# Nanobody designs against an IrrE N-terminal-like domain-containing protein

Target, an IrrE N-terminal-like domain-containing protein: MNIPLRVRNLVARHDTSDPYRIAKELNCSVYFLDLPSTVNGFWKRTLRRRTIAINKNLPEWQQAAVLCHELGHIVCHGRYTAFSMRNVSYSNTRIEREADEFATYLMAYRYNLDEYYVSQFLSEGWRT

Starting nanobody, numbered sequentially along the chain: QWQLVESGGGLVQAGGSLRLSCTASGFTSIILFMGWYRQTAGNEREWVAFIDILGKANYADSVKGRFTISRDNAKNTVYLQMNSLKPEDTAVYYCATAGSIWSFRFSWGQGTPVTVSS

The two are predicted to dock like this:
């Protein structure tokens, strides 16, 4: 899947890189909940509605990153809801990596990061 | 292997000030977020302040107006200026960096104790 292209098209379609505005445009409900420190957020579909829950105890930049990650699932993995994530580890691992990639490219707009840096982080494990 | 080294903790009277610093070494990539957590006995770590590479700071409500975070990107060093300290600020303060731009994992220092006496 061409995640960078999917992000660019999403930003162009909605004329914004703000993940909160994008969620609203996609008719997603965003809630801030008191969640355990081990849980950053999740999304689910209920009655044809998408709900995104974000841990209210996170700093703002991390809340934005969690939202971008969940939007990646909604935009790229709509058919692979919570049911798909219970399947084989390879499937779930790829789906999570794609959501992280999506979040990386979308958050990059916020920080004016060069797309070259973003691709390096994702392909080479920029921490090493 | 990368390391975080905190310094500046100690004992101080209520109303006093301390300046914490933390230097990250061994990192080969951009560190977008640096900040501080604190932990009191019997409680989970709570975030205190974070600063991004563009210099934008975020503060927990309990420290807003009293603490100031800053960073020196050339040295990969983050500073926490703590003013008007209160006994409830007594904690072990941990330096933190986000493990990656979008990772929800943090790298942690060993912590520096701060005690604020009344």
């Amino acid at each position: 899947m061409n995640i960078p292209l999917r992000v660019r098209n999403l930003v162009a379609r909605h004329d914004t890189s703000d993940p909160y505005r994008i969620a609203k445009e996609l008719n997603c409900s965003v809630y801030f909940l008191d969640l355990p420190s081990t849980v950053n957020g999740f999304w689910k579909r209920t009655l044809r509605r998408r709900t995104i829950a974000i841990n209210k105890n996170l700093p703002e930049w991390q809340q934005a990153a969690v939202l971008c990650h969940e939007l990646g699932h909604i935009v790229c993995h709509g058919r692979y809801t919570a049911f798909s994530m219970r399947n084989v580890s390879y499937s779930n691992t790829r789906i999570e990596r794609e959501a992280d990639e999506f979040a990386t490219y979308l958050m990059a707009y916020r920080y004016n990061l060069d797309e070259y840096y973003v691709s390096q982080f994702l392909s080479e494990g920029w921490r090493t | 292997q990368w390391q975080l080294v905190e310094s500046g903790g100690g004992l101080v009277q209520a109303g006093g000030s301390l300046r914490l610093s933390c230097t990250a070494s061994g990192f080969t990539s951009i560190i977008l977020f640096m900040g501080w957590y604190r932990q009191t006995a019997g409680n989970e770590r709570e975030w205190v302040a974070f600063i991004d590479i563009l210099g934008k700071a975020n503060y927990a409500d309990s420290v807003k107006g009293r603490f100031t975070i800053s960073r020196d990107n050339a040295k990969n060093t983050v500073y926490l200026q703590m003013n008007s300290l209160k006994p409830e600020d007594t904690a072990v303060y941990y330096c933190a960096t986000a493990g990656s731009i979008w990772s929800f994992r943090f790298s942690w220092g060993q912590g520096t104790p701060v005690t604020v006496s009344s």

All structures and binding effects described here are computed predictions rather than measurements.

## A98G/G99A/F104P

What does A98G/G99A/F104P do in the binder's CDR3 loop? It scores below the starting design, which is retained. Originally, binder A98 rests against target W61, G99 grazes target W126, and F104 meets target Q62, A65 and V66. The variant cannot be placed reliably, so lost nonpolar contact and a reshaped loop are only possible causes.

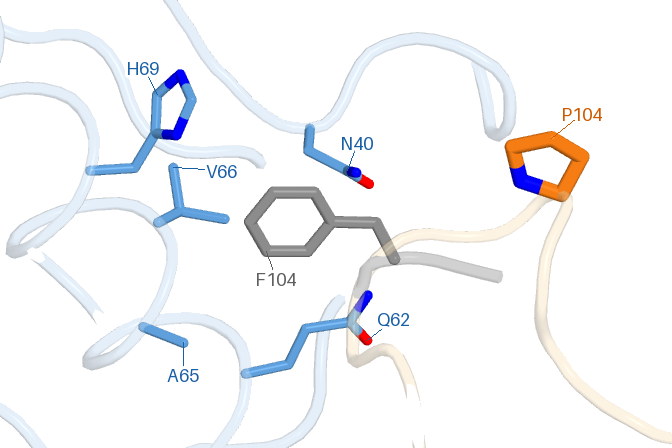
F104P is laid onto the earlier pose near target Q62, A65 and V66, with the old side chain gray, the new one orange and target residues blue. Each close-up shows one of several predicted models, with close polar atoms joined by dashes; the text counts only contacts that most of the models share.

## F50M/F106P

How does F50M/F106P fare? It is inferior to the start by the score and is dropped. Binder F50, in CDR2, lies against target P59 and W61, while F106, in CDR3, meets target W61 and Q62. No dependable pose emerges for the variant, but removing both rings plausibly leaves that tryptophan poorly covered.

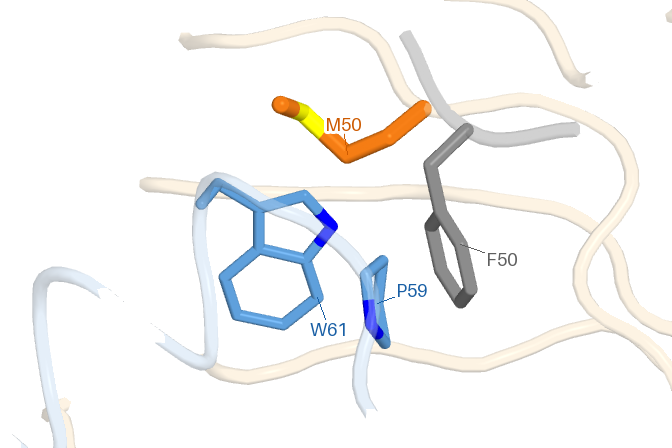
F50M is shown with target P59 and W61.

## F33H/F104P/F106L

What happens when F33H/F104P/F106L replaces phenylalanines in CDR1 and CDR3? The score is about level with the start, which stays. The binder adopts a different pose: residue 33 trades target W61 and Y111 for L113 and Y117, residue 106 moves to target F121, and P104 finds no lasting partner. Similar scores can hide different interfaces.

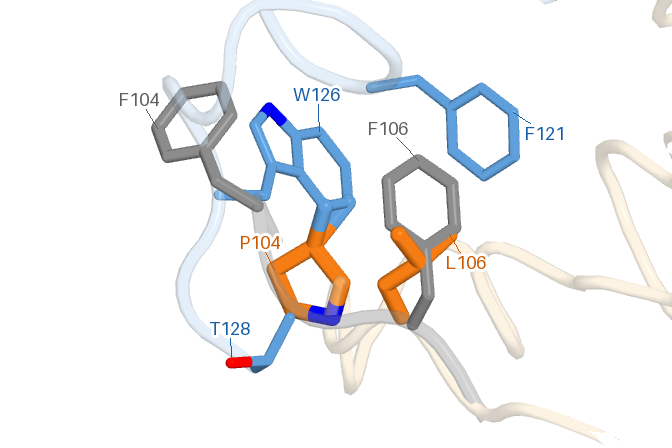
F104P/F106L appears near target F121, W126 and T128, with the old binder laid onto the new pose.

## S107D

Does the negative charge of S107D matter in CDR3? The score hardly moves, and the start is kept. Neither side chain holds a target contact, which may explain the indifference, although the pose shifts and binder I101 reaches target M107.

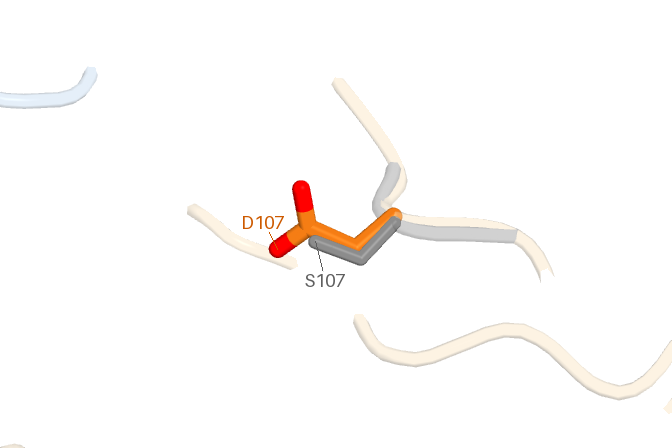
S107D is shown with the old binder laid onto the new pose and no target residue close enough to draw.

## S100L

What comes of S100L, in the same loop? It scores far above the start and becomes the best design so far. The serine lay against target W126; the leucine, in a shifted pose, sits among target T104, A108, L113, V118 and F121. This largely hydrophobic patch probably suits leucine because a larger nonpolar side chain shields it from water. Binder I30 also gains a backbone hydrogen bond to target Y117, while binder W102 leaves target T104 and M107.

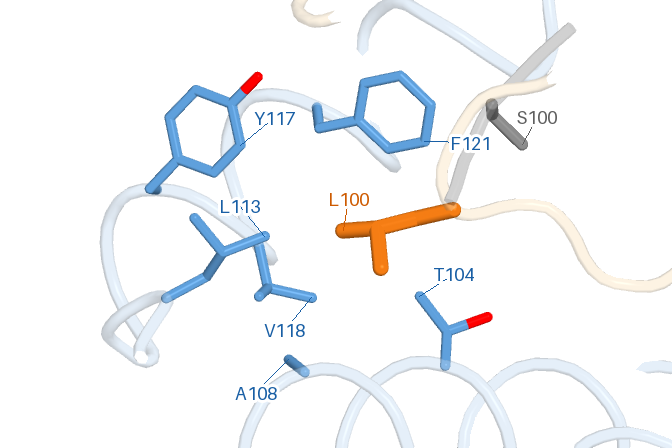
S100L is shown among target T104, A108, L113, V118 and F121, with the old binder laid onto the new pose.

## I30W/S103F

How do the added aromatic rings of I30W/S103F perform? This design scores below the S100L design and is set aside. In CDR1, residue 30 exchanges its packing and backbone hydrogen bond with target Y117 for contact with target F121. In CDR3, previously unengaged residue 103 reaches target W61, A65, A103, T104 and M107, with a backbone hydrogen bond to Q62. Binder L32, however, loses target Y111. The CDR1 losses may outweigh these gains.

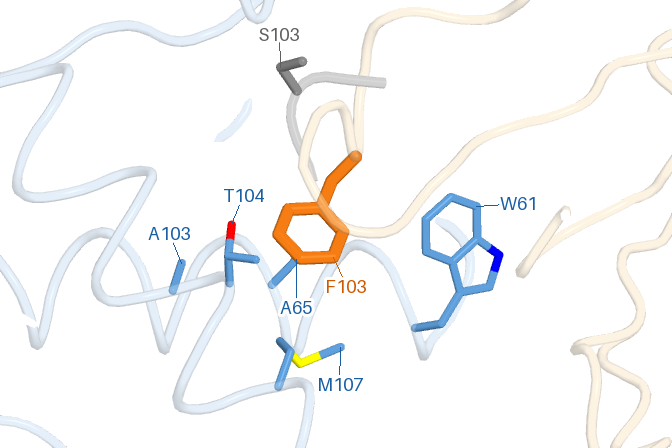
S103F is shown with target W61, A65, A103, T104 and M107.

## W102R/S103M

Where does the CDR3 pair W102R/S103M land? It roughly ties with the best design so far and is not adopted. Binder W102 lay against target A65, V66, H69 and D100, whereas arginine only brushes target G125. Binder M103 picks up target W61, A65 and M107, perhaps compensating.

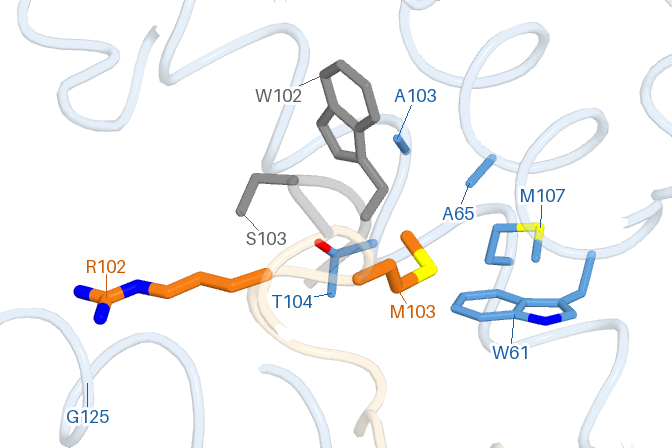
W102R/S103M appears near target W61, A65, M107 and G125, with the old binder laid onto the new pose.

## N58D/I101G

What is the effect of N58D/I101G? It is superior by the score, and both mutations carry forward with S100L. In CDR2, residue 58 keeps its hydrogen bond to the backbone of target E60 but loses its packing there. In CDR3, glycine merely skims target T104 and F121, where isoleucine pressed against F121. Elsewhere, binder I53 gains target Y111 and binder R105 gains target W126. Glycine may let the loop settle, though neither mutation is tested alone.

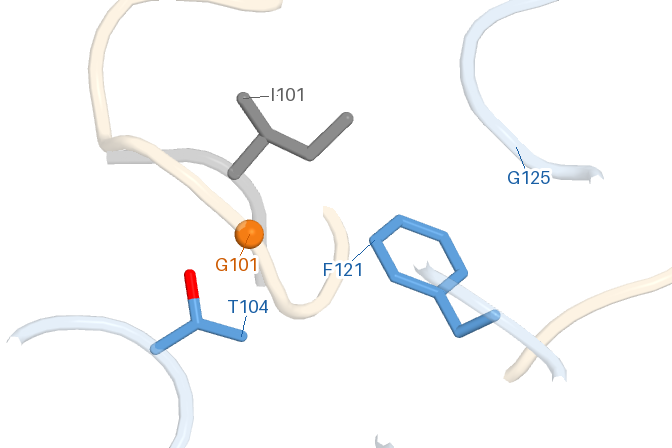
I101G is shown with target T104, F121 and G125.

## S103T

Does the extra methyl group of S103T make a difference? The score is essentially unchanged, so serine stays. This CDR3 residue swaps a faint contact with target W61 for one with target Q62, apparently too marginal to matter.

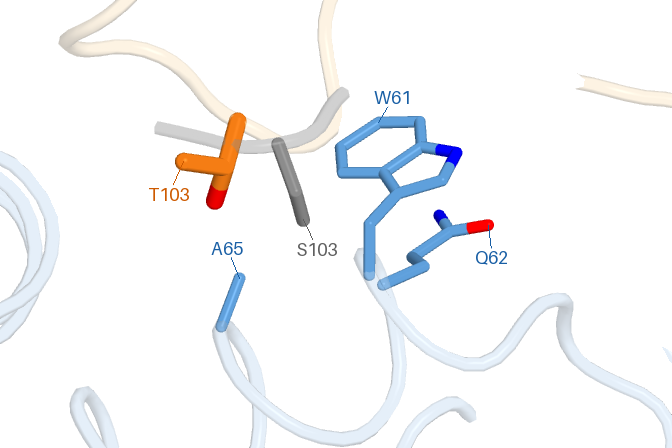
S103T is shown with target W61, Q62 and A65.

## D58T/G99S

How does D58T/G99S compare? It scores below the best design so far and is discarded. Binder residue 58 loses its hydrogen bond to the backbone of target E60, while residue 99, previously without a steady partner, meets target F121. Either the missing bond or the loss of glycine's flexibility in CDR3 could contribute.

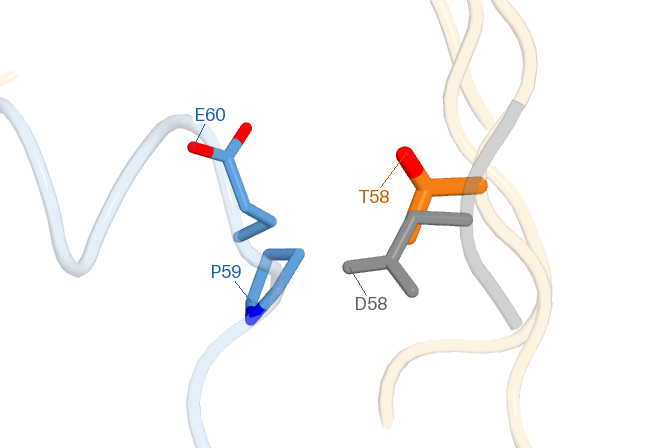
D58T is shown with target P59 and E60.

## I53V/K56R

What follows from the conservative CDR2 mutations I53V/K56R? The design is far inferior by the score, and neither is kept. Valine preserves the contact with target Y111. Binder K56, however, formed a salt bridge with target E60, whereas arginine sits near the positive target R110. Trading attraction for repulsion is a likely cause. Binder L32 also loses target Y111, although binder L100 gains it and binder S29 hydrogen-bonds to target E124.

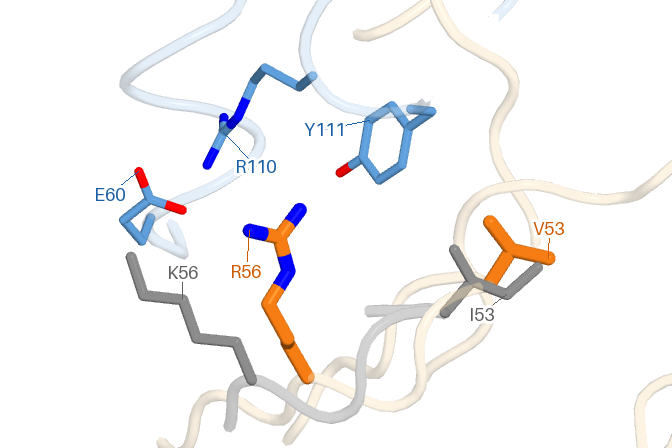
I53V/K56R is shown with target E60, R110 and Y111.

## D58T/S103G/F106L

What does D58T/S103G/F106L bring? It scores above the best design so far and replaces it. Binder T58 gives up the bond to target E60, G103 lightly touches target D100, and L106 maintains contact with target W61. As the pose shifts, binder F104 leaves target Q62 and gains A103, T104 and M107, while CDR1 loses packing against target L113 and Y117. Better burial of the phenylalanine may explain the gain, which cannot be assigned to any single mutation.

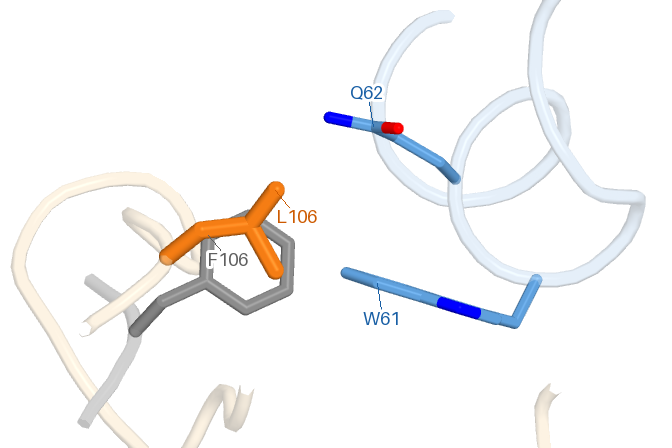
F106L is shown with target W61 and Q62.

## I30G/F33L

How do the smaller CDR1 residues of I30G/F33L fare? They score below the best design so far and are dropped. Glycine removes light contacts with target L113, Y117 and F121. Binder L33 keeps target W61 but not Y111, which also loses its hydrogen bond from binder D52. Loosening around that tyrosine may outweigh new CDR3 contacts with target V118 and T104.

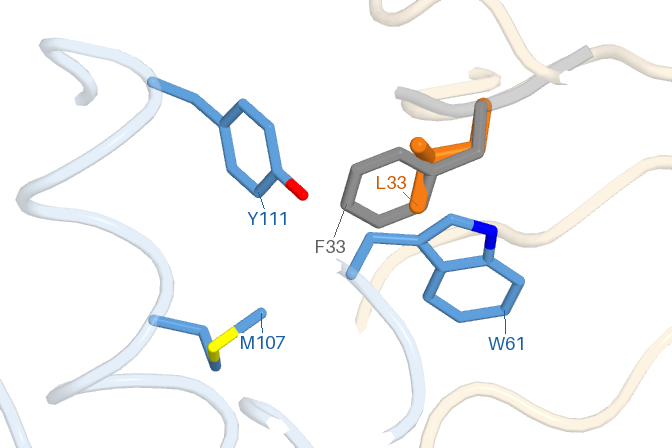
F33L is shown with target W61, M107 and Y111.

## L54E/L100I/L106I

Does L54E/L100I/L106I move the score? It comes out about even, leaving the best design so far in place. In CDR2, E54 still lies against target Y111, presumably through its nonpolar stem. In CDR3, I100 meets target L113, Y117, V118 and F121, and I106 retains target W61. Isoleucine seems to serve much as leucine does.

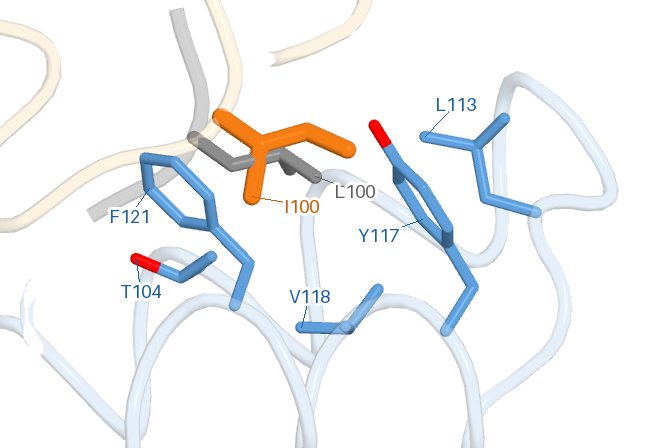
L100I is shown with target T104, L113, Y117, V118 and F121.

## F33L/W102H

What happens with F33L/W102H? This design scores far below the best so far and is not kept. In CDR1, L33 again loses target Y111, as does the hydrogen bond from binder D52. In CDR3, histidine gives up tryptophan's contact with target W126 and only grazes D100 and G125. Binder framework residue W47 also releases target N57 and L58. Losses spread across the interface may account for the size of the drop.

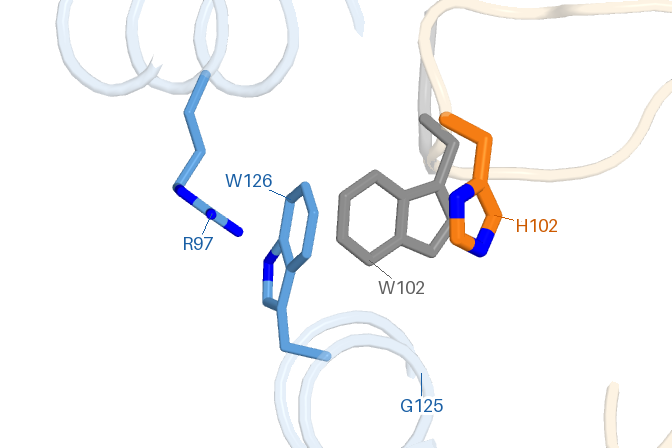
W102H is shown with target R97, G125 and W126.

## The final design: N58T/S100L/I101G/S103G/F106L

The best design overall scores far above the start and has a confidently predicted interface.

Its sequence: QWQLVESGGGLVQAGGSLRLSCTASGFTSIILFMGWYRQTAGNEREWVAFIDILGKATYADSVKGRFTISRDNAKNTVYLQMNSLKPEDTAVYYCATAGLGWGFRLSWGQGTPVTVSS

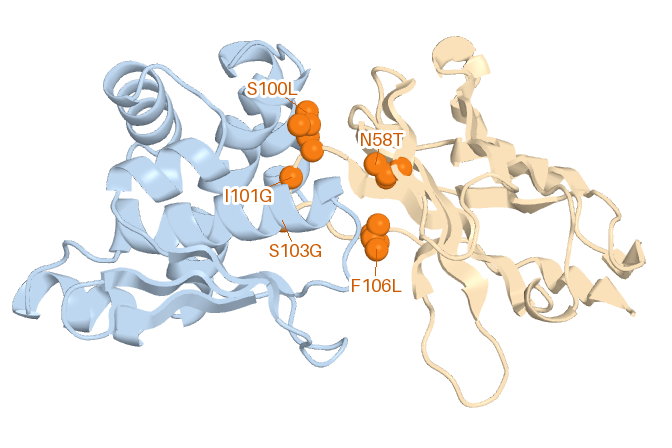
The final complex shows the target in pale blue and the binder in pale orange, with side chains that differ from the start as orange spheres.

The predictions favor a mostly hydrophobic interface. The clearest preference is at binder position 100, for leucine, or apparently isoleucine, against target L113 and F121. Binder F33, F50, A98, F104 and L106 surround target W61, with F104 also reaching M107, and position 106 accepts several nonpolar side chains. Binder L32, F33, I53 and L54 cover target Y111, to which binder D52 hydrogen-bonds. Binder W102, flanked by glycines, meets target W126, while framework E44 and W47 hydrogen-bond to target S37 and the backbone of N57.

The predictions disfavor designs that loosen the hold on target Y111 or bring arginine at binder position 56 close to target R110. Proline at binder position 104 or 106 accompanies an uncertain or different pose, and added aromatic bulk at 30 and 103 scores lower despite new contacts. These cautions all come from combined mutations, so they apply most firmly to those combinations.